# Reading a nanobody's CDR3 against the helical face of an EthD family reductase

The surface at stake is a helical face of the target, an EthD family reductase from Sulfobacillus. Its helices present Arg65, Asp69, Leu72, Ala73, Arg78, Leu81, Arg82, Val84 and Gln85, with Gly89 in a loop and Val92 and Met94 on strands beside them. It is a mixed surface: greasy in the middle, rich in arginine, with one acidic residue, Asp69, toward an edge.

Every structure and every binding outcome described here is computed, not measured, so each effect is a prediction drawn from models.

Target sequence: MVSLFALYRRPADEAAFLDYYRNHHVPLARTMPGLLSLEWGHPSALAPGESAEWYIVAEMRFANRAAMDAALASSEGRAALRDVQQFAGNLVTMRVVNWE

The binder is a nanobody, numbered sequentially along the chain shown rather than by an antibody scheme.

Starting binder sequence: QVQLVESGGGPVEAGGSLRLSCAASGRIFDDDLIAWFRQAPGKEREFLSVLRWSGELLSIADSVKGRFTMSRDPAKITVYLQMNGLKPEDTAVYYCAATDPDFILFARAWWAYEDWGQGTQVTVSS

Folding the sequences together gives this model.
């Protein structure tokens, strides 16, 4: 099991960013072949009253590394990667987790 | 879409040098990304180096830093990989690849690249 995480810092226009993310980017990302699940949300800071470092965290799950690579190489995956670069290229960090 | 053709591979003794060429044709923009990868038998494609077509070197893999140098010749529409101090572990098929700047965040990952050459074999004997 492998997870691809996308971590987004807070944008200048939160409402416009969230609207695009929820209504355009997420539906596009859900088209990737071999994607088992996509969940996303707003992190909260551990301490009350503090700002979280990340505005949005998304987890995309795949059966294994090969399945994830094939999804990202697909036409659907490339479209999602292009989209994330365009709307959030200066805000996004992406990481792969290989679960124990 | 860019057409890419690698050349300059072949057998070489350990410690030797080779210069690979990647001739490009089709439409190339200054901000397009051109990269070298290699693939040894049974392994995944390994990132080596990437530049913008404008000439800006963006990244080089630590495993080859100091030994490999990427460059381009805009007049010949060609990129080069100068490989020095070759070792048997450098034996692989070497590929050049191209993509547009919308994939710059992923420039070190093989799945970000749309256009690939056929590859050229480099074989380093001990």

Its third loop, CDR3, makes nearly all the contacts. Binder Asp100 and Asp102 form salt bridges with target Arg82, and binder Glu114 forms one with target Arg78. Binder Phe103, Phe106 and Trp111 cover the greasy middle, while the backbone of binder Leu105 hydrogen-bonds to target Gln85. Outside the loop, framework residue Glu44 lies near target Asp69, a pairing of like charges.

## The acidic side chain at Arg82

The first mutant carries Asp102Gly. In the parent sequence, Asp102 lies against target Arg82 and forms a salt bridge with it. Asp102Gly may render the nanobody about as potent as the parent sequence, by prediction, so the parent keeps Asp102. Glycine has only slight contact with Arg82 and Gln85. The salt bridge therefore seems to add little here, perhaps because binder Asp100 also pairs with Arg82.

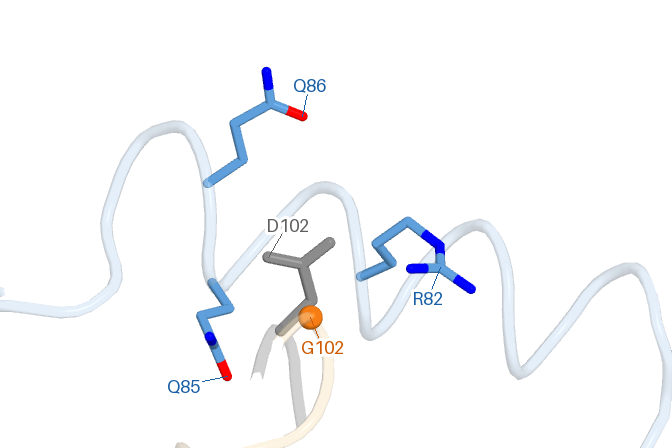
Asp102Gly in close-up, with the old side chain in gray, the new residue in orange and target residues Arg82, Gln85 and Gln86 in blue. These views use one predicted model apiece and draw its polar contacts as dashes; only those that persist from model to model count as bonds in the text.

The next mutant places asparagine at the same position, Asp102Asn, again replacing the salt bridge to target Arg82. For variant Asp102Asn, predicted affinity is decreased relative to the parent sequence, which stays unchanged. Asn102 still rests on Arg82 and adds a hydrogen bond to target Gln86. Losing the salt bridge cannot be the whole reason, since glycine loses it too; a neutral polar group held against the arginine may simply be a poor substitute for either.

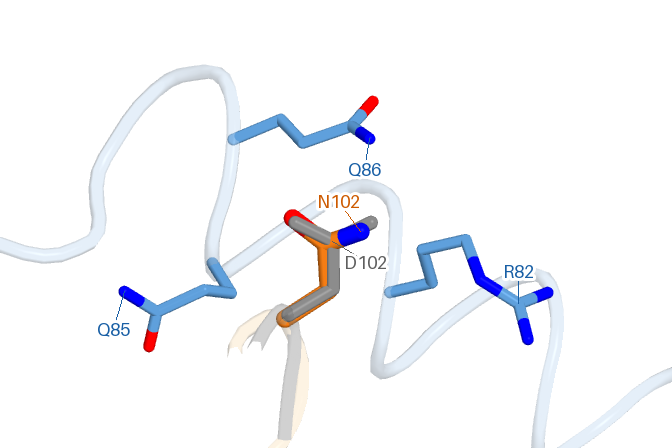
Asp102Asn in close-up beside target residues Arg82, Gln85 and Gln86.

## The greasy middle around Leu81

Phe103Leu comes next. Phe103 lies over target Arg78, Leu81 and Arg82. If Phe103Leu is tested, it should come out far ahead of the parent sequence, according to the models, and it is carried forward. Leu103 covers the same three residues, while the polar contacts around it rearrange: Glu114 now forms its salt bridge with Arg82 instead of Arg78, and Asp102 gives up its own. A smaller, aliphatic side chain may suit this spot better than an aromatic ring.

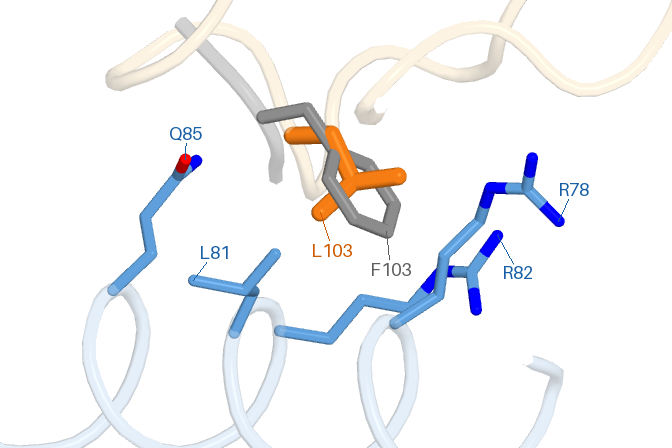
Phe103Leu in close-up over target residues Arg78, Leu81, Arg82 and Gln85.

Phe106Met then tests the other phenylalanine, which sits on target Leu81, Val84 and Met94. After Phe106Met, the nanobody is predicted to bind far more loosely, and the parent keeps Phe106. The model finds no dependable placement for the mutant, so there are no new contacts to read. Methionine is also hydrophobic, which suggests that greasiness alone is not enough and that the aromatic ring matters.

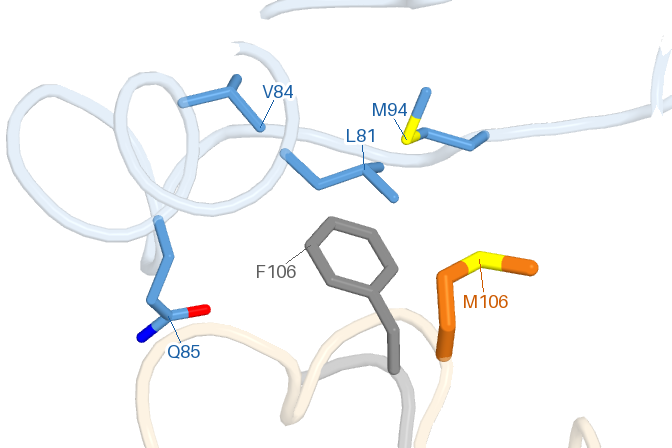
Phe106Met in close-up near target residues Leu81, Val84, Gln85 and Met94.

A triple mutant combines Leu103Thr, Leu105Ser and Phe106Val. In the parent, Leu103 covers Arg78, Leu81 and Arg82 of the target, Leu105 rests on Gln85 and hydrogen-bonds to it through its backbone, and Phe106 fills the area by Leu81, Val84 and Met94. Together the edits may render the nanobody far less potent than the parent sequence, by prediction, and none is kept. Again no trustworthy pose emerges. All three side chains shrink and two become polar, which probably strips away hydrophobic cover, though the blame cannot be divided among them.

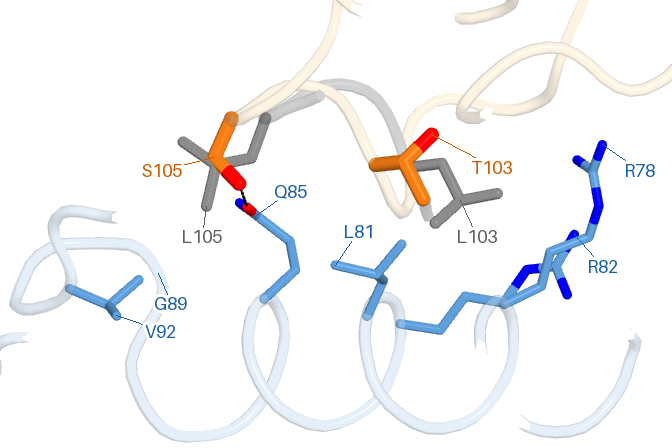
Leu103Thr and Leu105Ser in close-up, with target residues Arg78, Leu81, Arg82, Gln85, Gly89 and Val92.

Ala112Met changes a small residue that only grazes target Arg78. For variant Ala112Met, predicted affinity is strongly decreased relative to the parent sequence, and alanine stays. Met112 gains real contact with Arg78 and Leu81, and Asp102 regains its salt bridge with Arg82. In exchange, Asp100 loses its salt bridge with Arg82, and the backbones of Pro101 and Tyr113 lose hydrogen bonds to Gln85 and Arg78. The likely reason is bulk: the larger side chain appears to displace its neighbors.

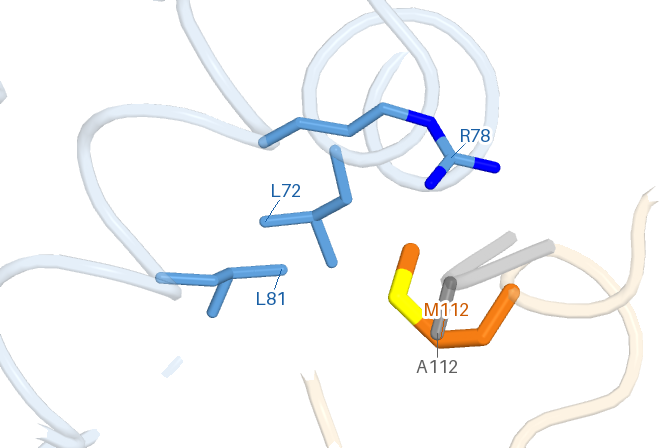
Ala112Met in close-up beside target residues Leu72, Arg78 and Leu81.

## The stretch along Arg82 and Gln85

The following mutant carries Asp102Gly, Ile104Arg and Ala109Tyr. Before the edits, Asp102 lies on target Arg82 and its backbone hydrogen-bonds to Gln85; the backbone of Ile104 also bonds to Gln85, and Ala109 has no steady contact. If this trio is tested, it should come out ahead of the parent sequence, the models suggest, and all three edits are carried forward. Gly102 makes only light contact, Arg104 keeps the backbone bond, and Tyr109 still has no lasting contact of its own. Nearby, Trp110 gains contact with Ala73 while Phe106 loses Val84. These contacts do not really explain the gain, and no single edit can claim it.

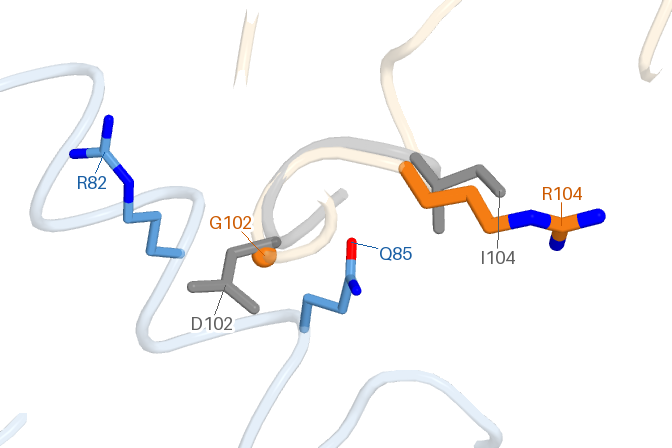
Asp102Gly and Ile104Arg in close-up, with target residues Arg82 and Gln85.

Leu103Phe, Arg104Thr and Tyr113Phe are then tried together. Leu103 covers target Arg78, Leu81 and Arg82, Arg104 bonds to Gln85 through its backbone, and Tyr113 only skims Arg78. After these edits, the nanobody is expected to bind more loosely, and the parent is unchanged. Phe103 touches the same three residues, Thr104 keeps the backbone bond, and several contacts appear nearby, but Glu114 loses its salt bridge with Arg82. That lost charge pairing may contribute, and the result agrees with the earlier preference for leucine at 103.

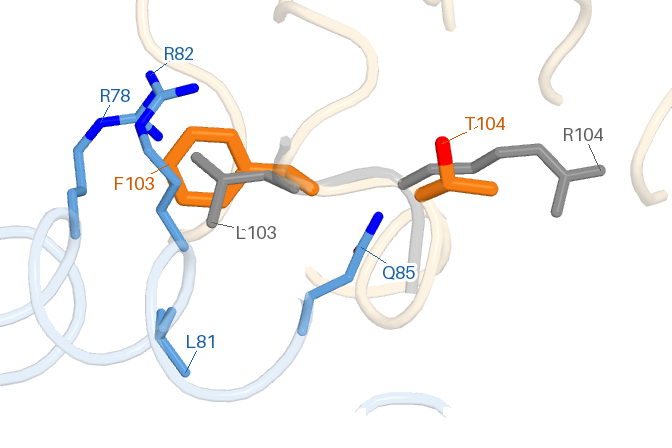
Leu103Phe and Arg104Thr in close-up, with target residues Arg78, Leu81, Arg82 and Gln85.

## The arginine pair, Arg78 and Arg82

The next mutant combines Leu103Tyr, Tyr113Gln and Glu114Pro. Leu103 has its usual place over Arg78, Leu81 and Arg82; Tyr113 makes slight contact with Arg78; Glu114 rests on Arg78 and forms a salt bridge with Arg82. Together the edits may render the nanobody far less potent than the parent sequence, by prediction, and they are dropped. The model gives no reliable pose. Proline cannot supply the negative charge that glutamate offers the arginines, which may be part of the cause.

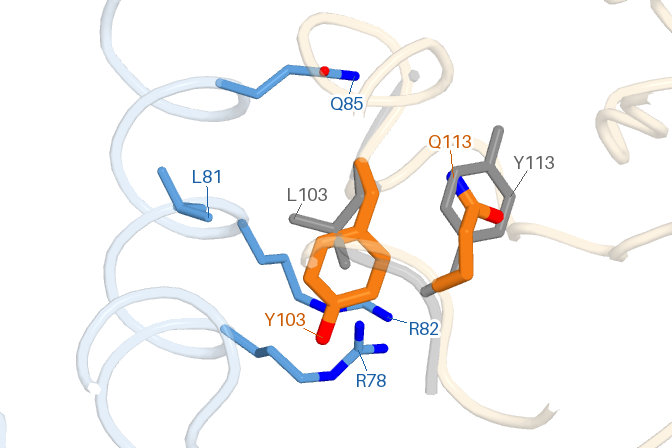
Leu103Tyr and Tyr113Gln in close-up, with target residues Arg78, Leu81, Arg82 and Gln85.

Asp100Ser, Leu105Ile and Glu114Met follow. They replace both acidic partners of target Arg82, along with the leucine that rests on Gln85 and Gly89 and bonds to Gln85 through its backbone. For this variant, predicted affinity is strongly decreased relative to the parent sequence, which is retained. The whole pose shifts: Ser100 now sits on Gln85 and Gly89, Ile105 on Met94 and Arg95, and Met114 on Leu81, Arg82 and Gln85. Removing two negative charges facing an arginine is a plausible cause, although the edits cannot be separated.

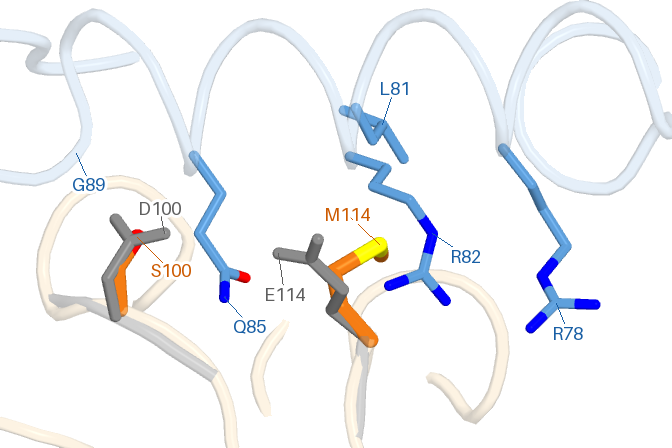
Glu114Met and Asp100Ser in close-up, the old binder laid onto the new pose, with target residues Arg78, Leu81, Arg82, Gln85 and Gly89.

Another mutant holds Gly102Ser, Tyr113Pro and Glu114Gln. Gly102 lightly contacts Leu81, Arg82 and Gln85, Tyr113 skims Arg78, and Glu114 has its salt bridge with Arg82. If this trio is tested, it should come out far behind the parent sequence, on the computed evidence, and the parent stands. Ser102 gains a hydrogen bond to Arg82 and a backbone one to Gln85, yet Gln114 is left with only faint contact with Arg78. The new hydrogen bonds apparently do not make up for the lost charge.

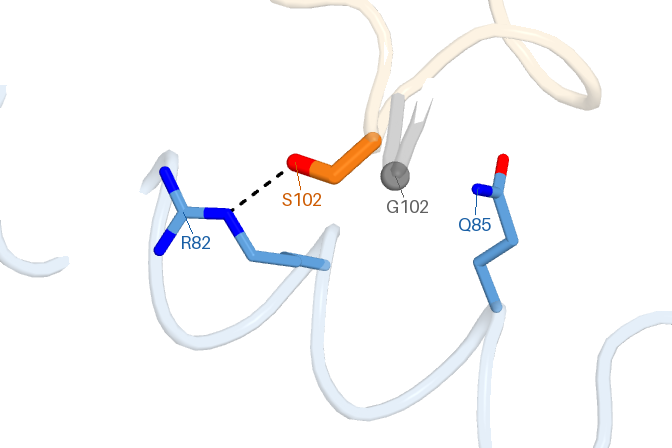
Gly102Ser in close-up beside target residues Arg82 and Gln85.

Pro101Leu, Gly102Phe and Leu103Gly rework three neighbors. Pro101 hydrogen-bonds to Gln85 through its backbone, Gly102 makes light contact, and Leu103 covers Arg78, Leu81 and Arg82. After these edits, the nanobody is predicted to bind far more loosely, and none is kept. Leu101 moves onto Leu81 and Arg82, Phe102 only grazes Gln85, and Gly103 offers just a backbone bond to Gln85. Glu114 also loses its salt bridge. Moving the greasy side chain from 103 to 101 does not seem to restore what the parent has.

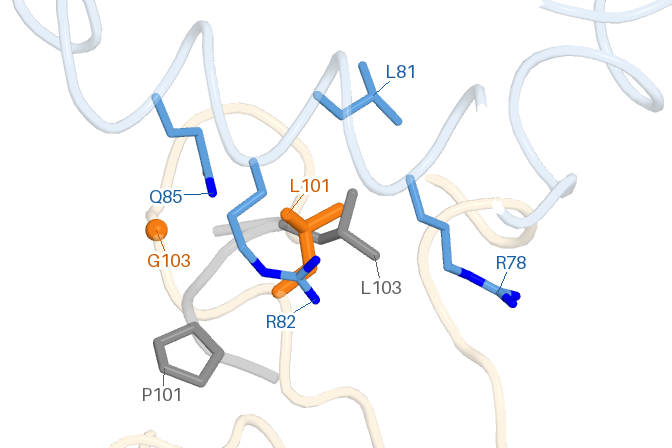
Leu103Gly and Pro101Leu in close-up, the old binder laid onto the new pose, with target residues Arg78, Leu81, Arg82 and Gln85.

Gly102His, Leu105Glu and Tyr113His come together next. Besides the light contacts of Gly102 and Tyr113, they alter Leu105, which rests on Gln85 and Gly89. The trio may render the nanobody less potent than the parent sequence, by prediction, so the parent is unchanged. His102 lies on Arg82 and Glu105 still reaches Gln85, but the backbones of Pro101 and Arg104 both lose their bonds to Gln85. That loss fits the weaker prediction without showing which edit causes it.

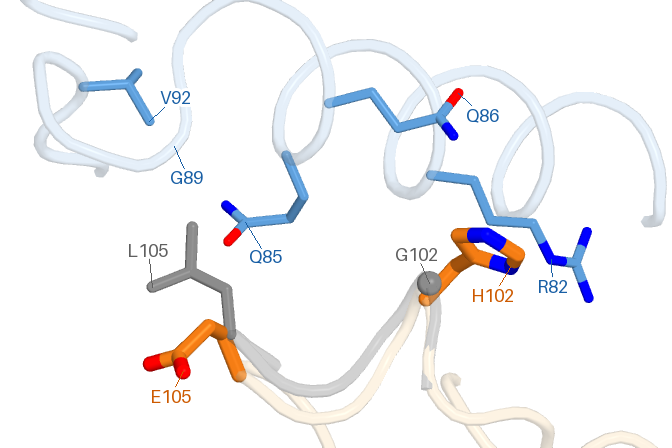
Leu105Glu and Gly102His in close-up, with target residues Arg82, Gln85, Gln86, Gly89 and Val92.

## The Asp69 end

Trp111Ser, Ala112Ser and Glu114Tyr reach toward the acidic edge. Trp111 spreads over target Asp69, Leu72, Ala73 and Leu81, Ala112 grazes Arg78, and Glu114 pairs with Arg82. For this variant, predicted affinity is decreased relative to the parent sequence, and the original residues remain. Ser111 keeps Leu72 and Ala73 and hydrogen-bonds to the backbone of Asp69, but no longer covers Leu81. Tyr114 trades the salt bridge for a hydrogen bond, and Tyr109 now engages Asp69. Less hydrophobic cover and a lost charge are both possible reasons.

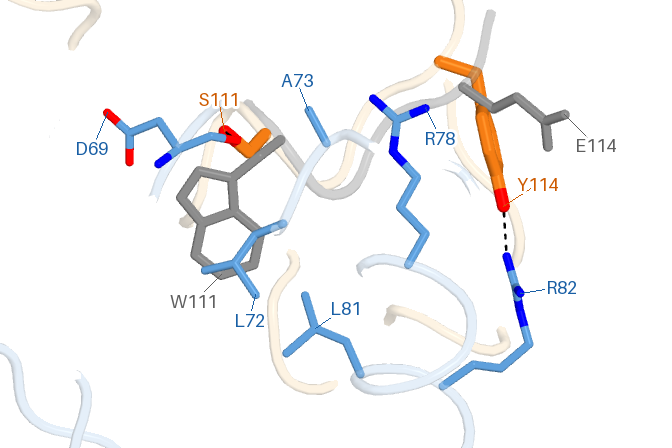
Trp111Ser and Glu114Tyr in close-up, with target residues Asp69, Leu72, Ala73, Arg78, Leu81 and Arg82.

## Back along the loop, from Arg82 to Met94

Gly102Thr is a lone edit at the residue with only light contacts to Leu81, Arg82 and Gln85. If Gly102Thr is tested, it should come out behind the parent sequence, the models indicate, and glycine stays. Thr102 rests on Arg82 and hydrogen-bonds to it, so the contacts look richer and do not explain the loss.

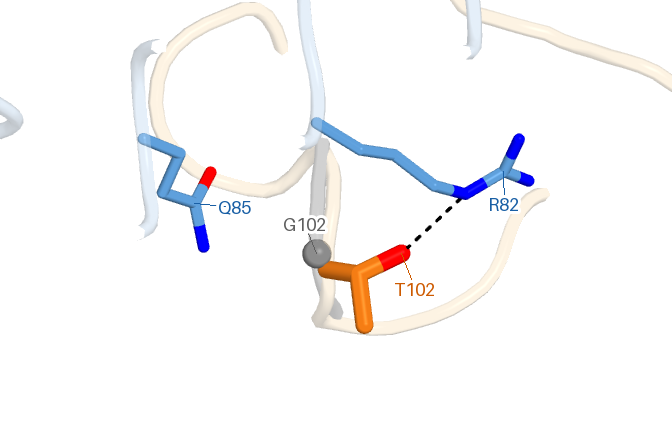
Gly102Thr in close-up beside target residues Arg82 and Gln85.

Leu105Gln is also made alone, where leucine rests on Gln85 and Gly89 and its backbone bonds to Gln85. After Leu105Gln, the nanobody is expected to bind about as before, and the parent keeps leucine. Gln105 preserves all of those contacts and adds a side-chain hydrogen bond to the backbone of Gly89, which may offset the loss of a greasier side chain.

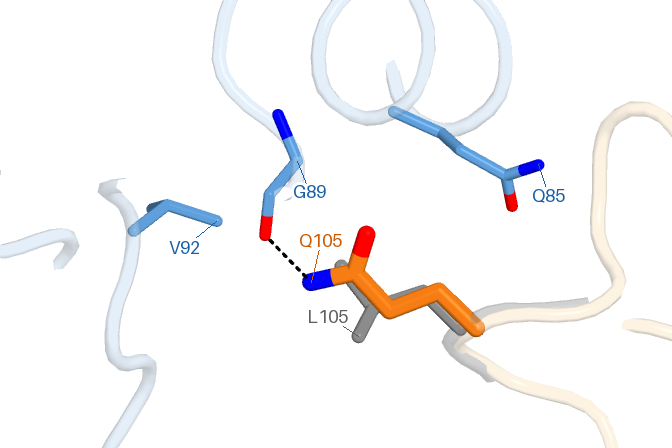
Leu105Gln in close-up, with target residues Gln85, Gly89 and Val92.

Leu103Asn puts a polar side chain over Arg78, Leu81 and Arg82. This edit may render the nanobody far less potent than the parent sequence, by prediction, so leucine remains. Asn103 keeps only weak contact with those residues and Gln85. A polar amide is probably a poor replacement for hydrophobic cover beside Leu81.

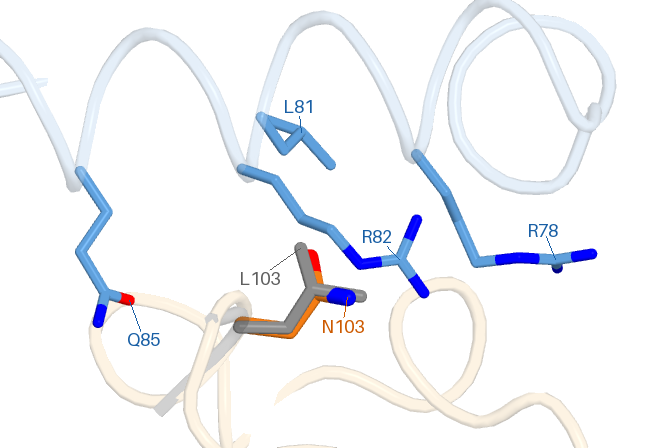
Leu103Asn in close-up, with target residues Arg78, Leu81, Arg82 and Gln85.

Phe106Ile returns to the phenylalanine on Leu81 and Met94. For variant Phe106Ile, predicted affinity is strongly decreased relative to the parent sequence, which keeps Phe106. Ile106 holds Leu81 but loses Met94. Leu105 moves onto both of those residues, Leu103 lets go of Leu81, and the Pro101 backbone bond to Gln85 disappears. As with methionine, a non-aromatic side chain seems unable to fill the role.

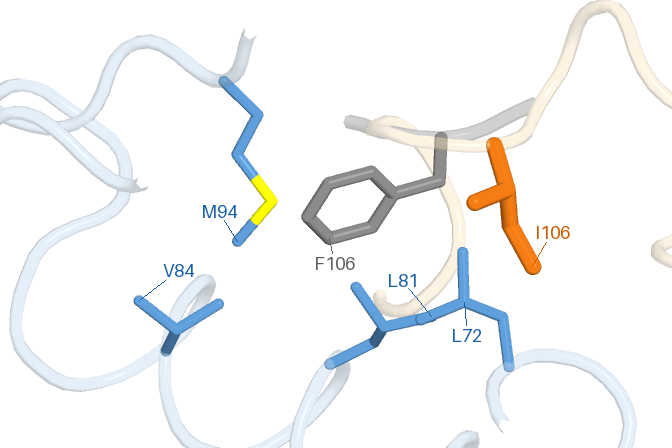
Phe106Ile in close-up, with target residues Leu72, Leu81, Val84 and Met94.

## What this surface wants from a binder

The best design overall is the last parent sequence, which carries Asp102Gly, Phe103Leu, Ile104Arg and Ala109Tyr and is predicted to bind far better than the starting nanobody.

Final binder sequence: QVQLVESGGGPVEAGGSLRLSCAASGRIFDDDLIAWFRQAPGKEREFLSVLRWSGELLSIADSVKGRFTMSRDPAKITVYLQMNGLKPEDTAVYYCAATDPGLRLFARYWWAYEDWGQGTQVTVSS

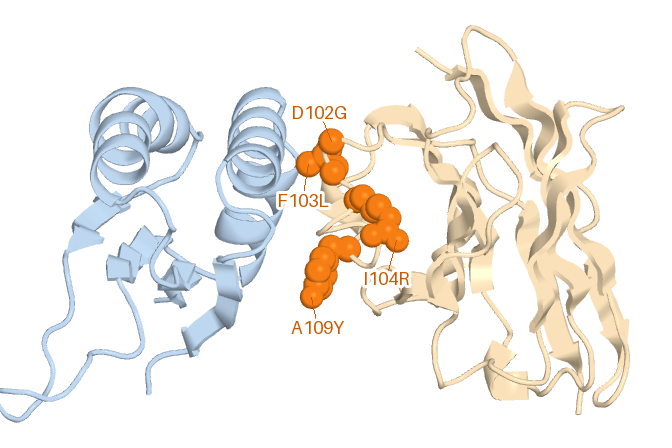
The whole final complex, target in pale blue and binder in pale orange, with the side chains that differ from the start shown as orange spheres.

The predictions favor a CDR3 that lays hydrophobic side chains over the middle of the site and sets acidic ones against its arginines. Position 103 carries the clearest lesson: leucine is favored over phenylalanine, and asparagine fares badly there on its own. Position 106 calls for phenylalanine, since methionine and isoleucine each cost a great deal when tried alone. Trp111 appears useful for covering Leu72, Ala73 and Leu81, but its replacement was modeled only alongside other edits.

For charge, Asp100 and Glu114 facing Arg82 look worth keeping. Every mutant that replaces either one is predicted to be weaker, though always in company with other edits. Asp102 is different: glycine matches it in the starting background, while asparagine there, and threonine in place of the later glycine, fall behind. An extra hydrogen bond to Arg82 is thus no guarantee of a gain.

Position 105 tolerates leucine or glutamine, both of which keep the backbone bond to Gln85 and the contact with Gly89. Position 112 should stay small, as methionine there is strongly disfavored. The benefit of Arg104 and Tyr109 remains shared with Gly102, because they were introduced together. Above all, the predictions advise against polar replacements at 103, non-aromatic ones at 106, and added bulk at 112.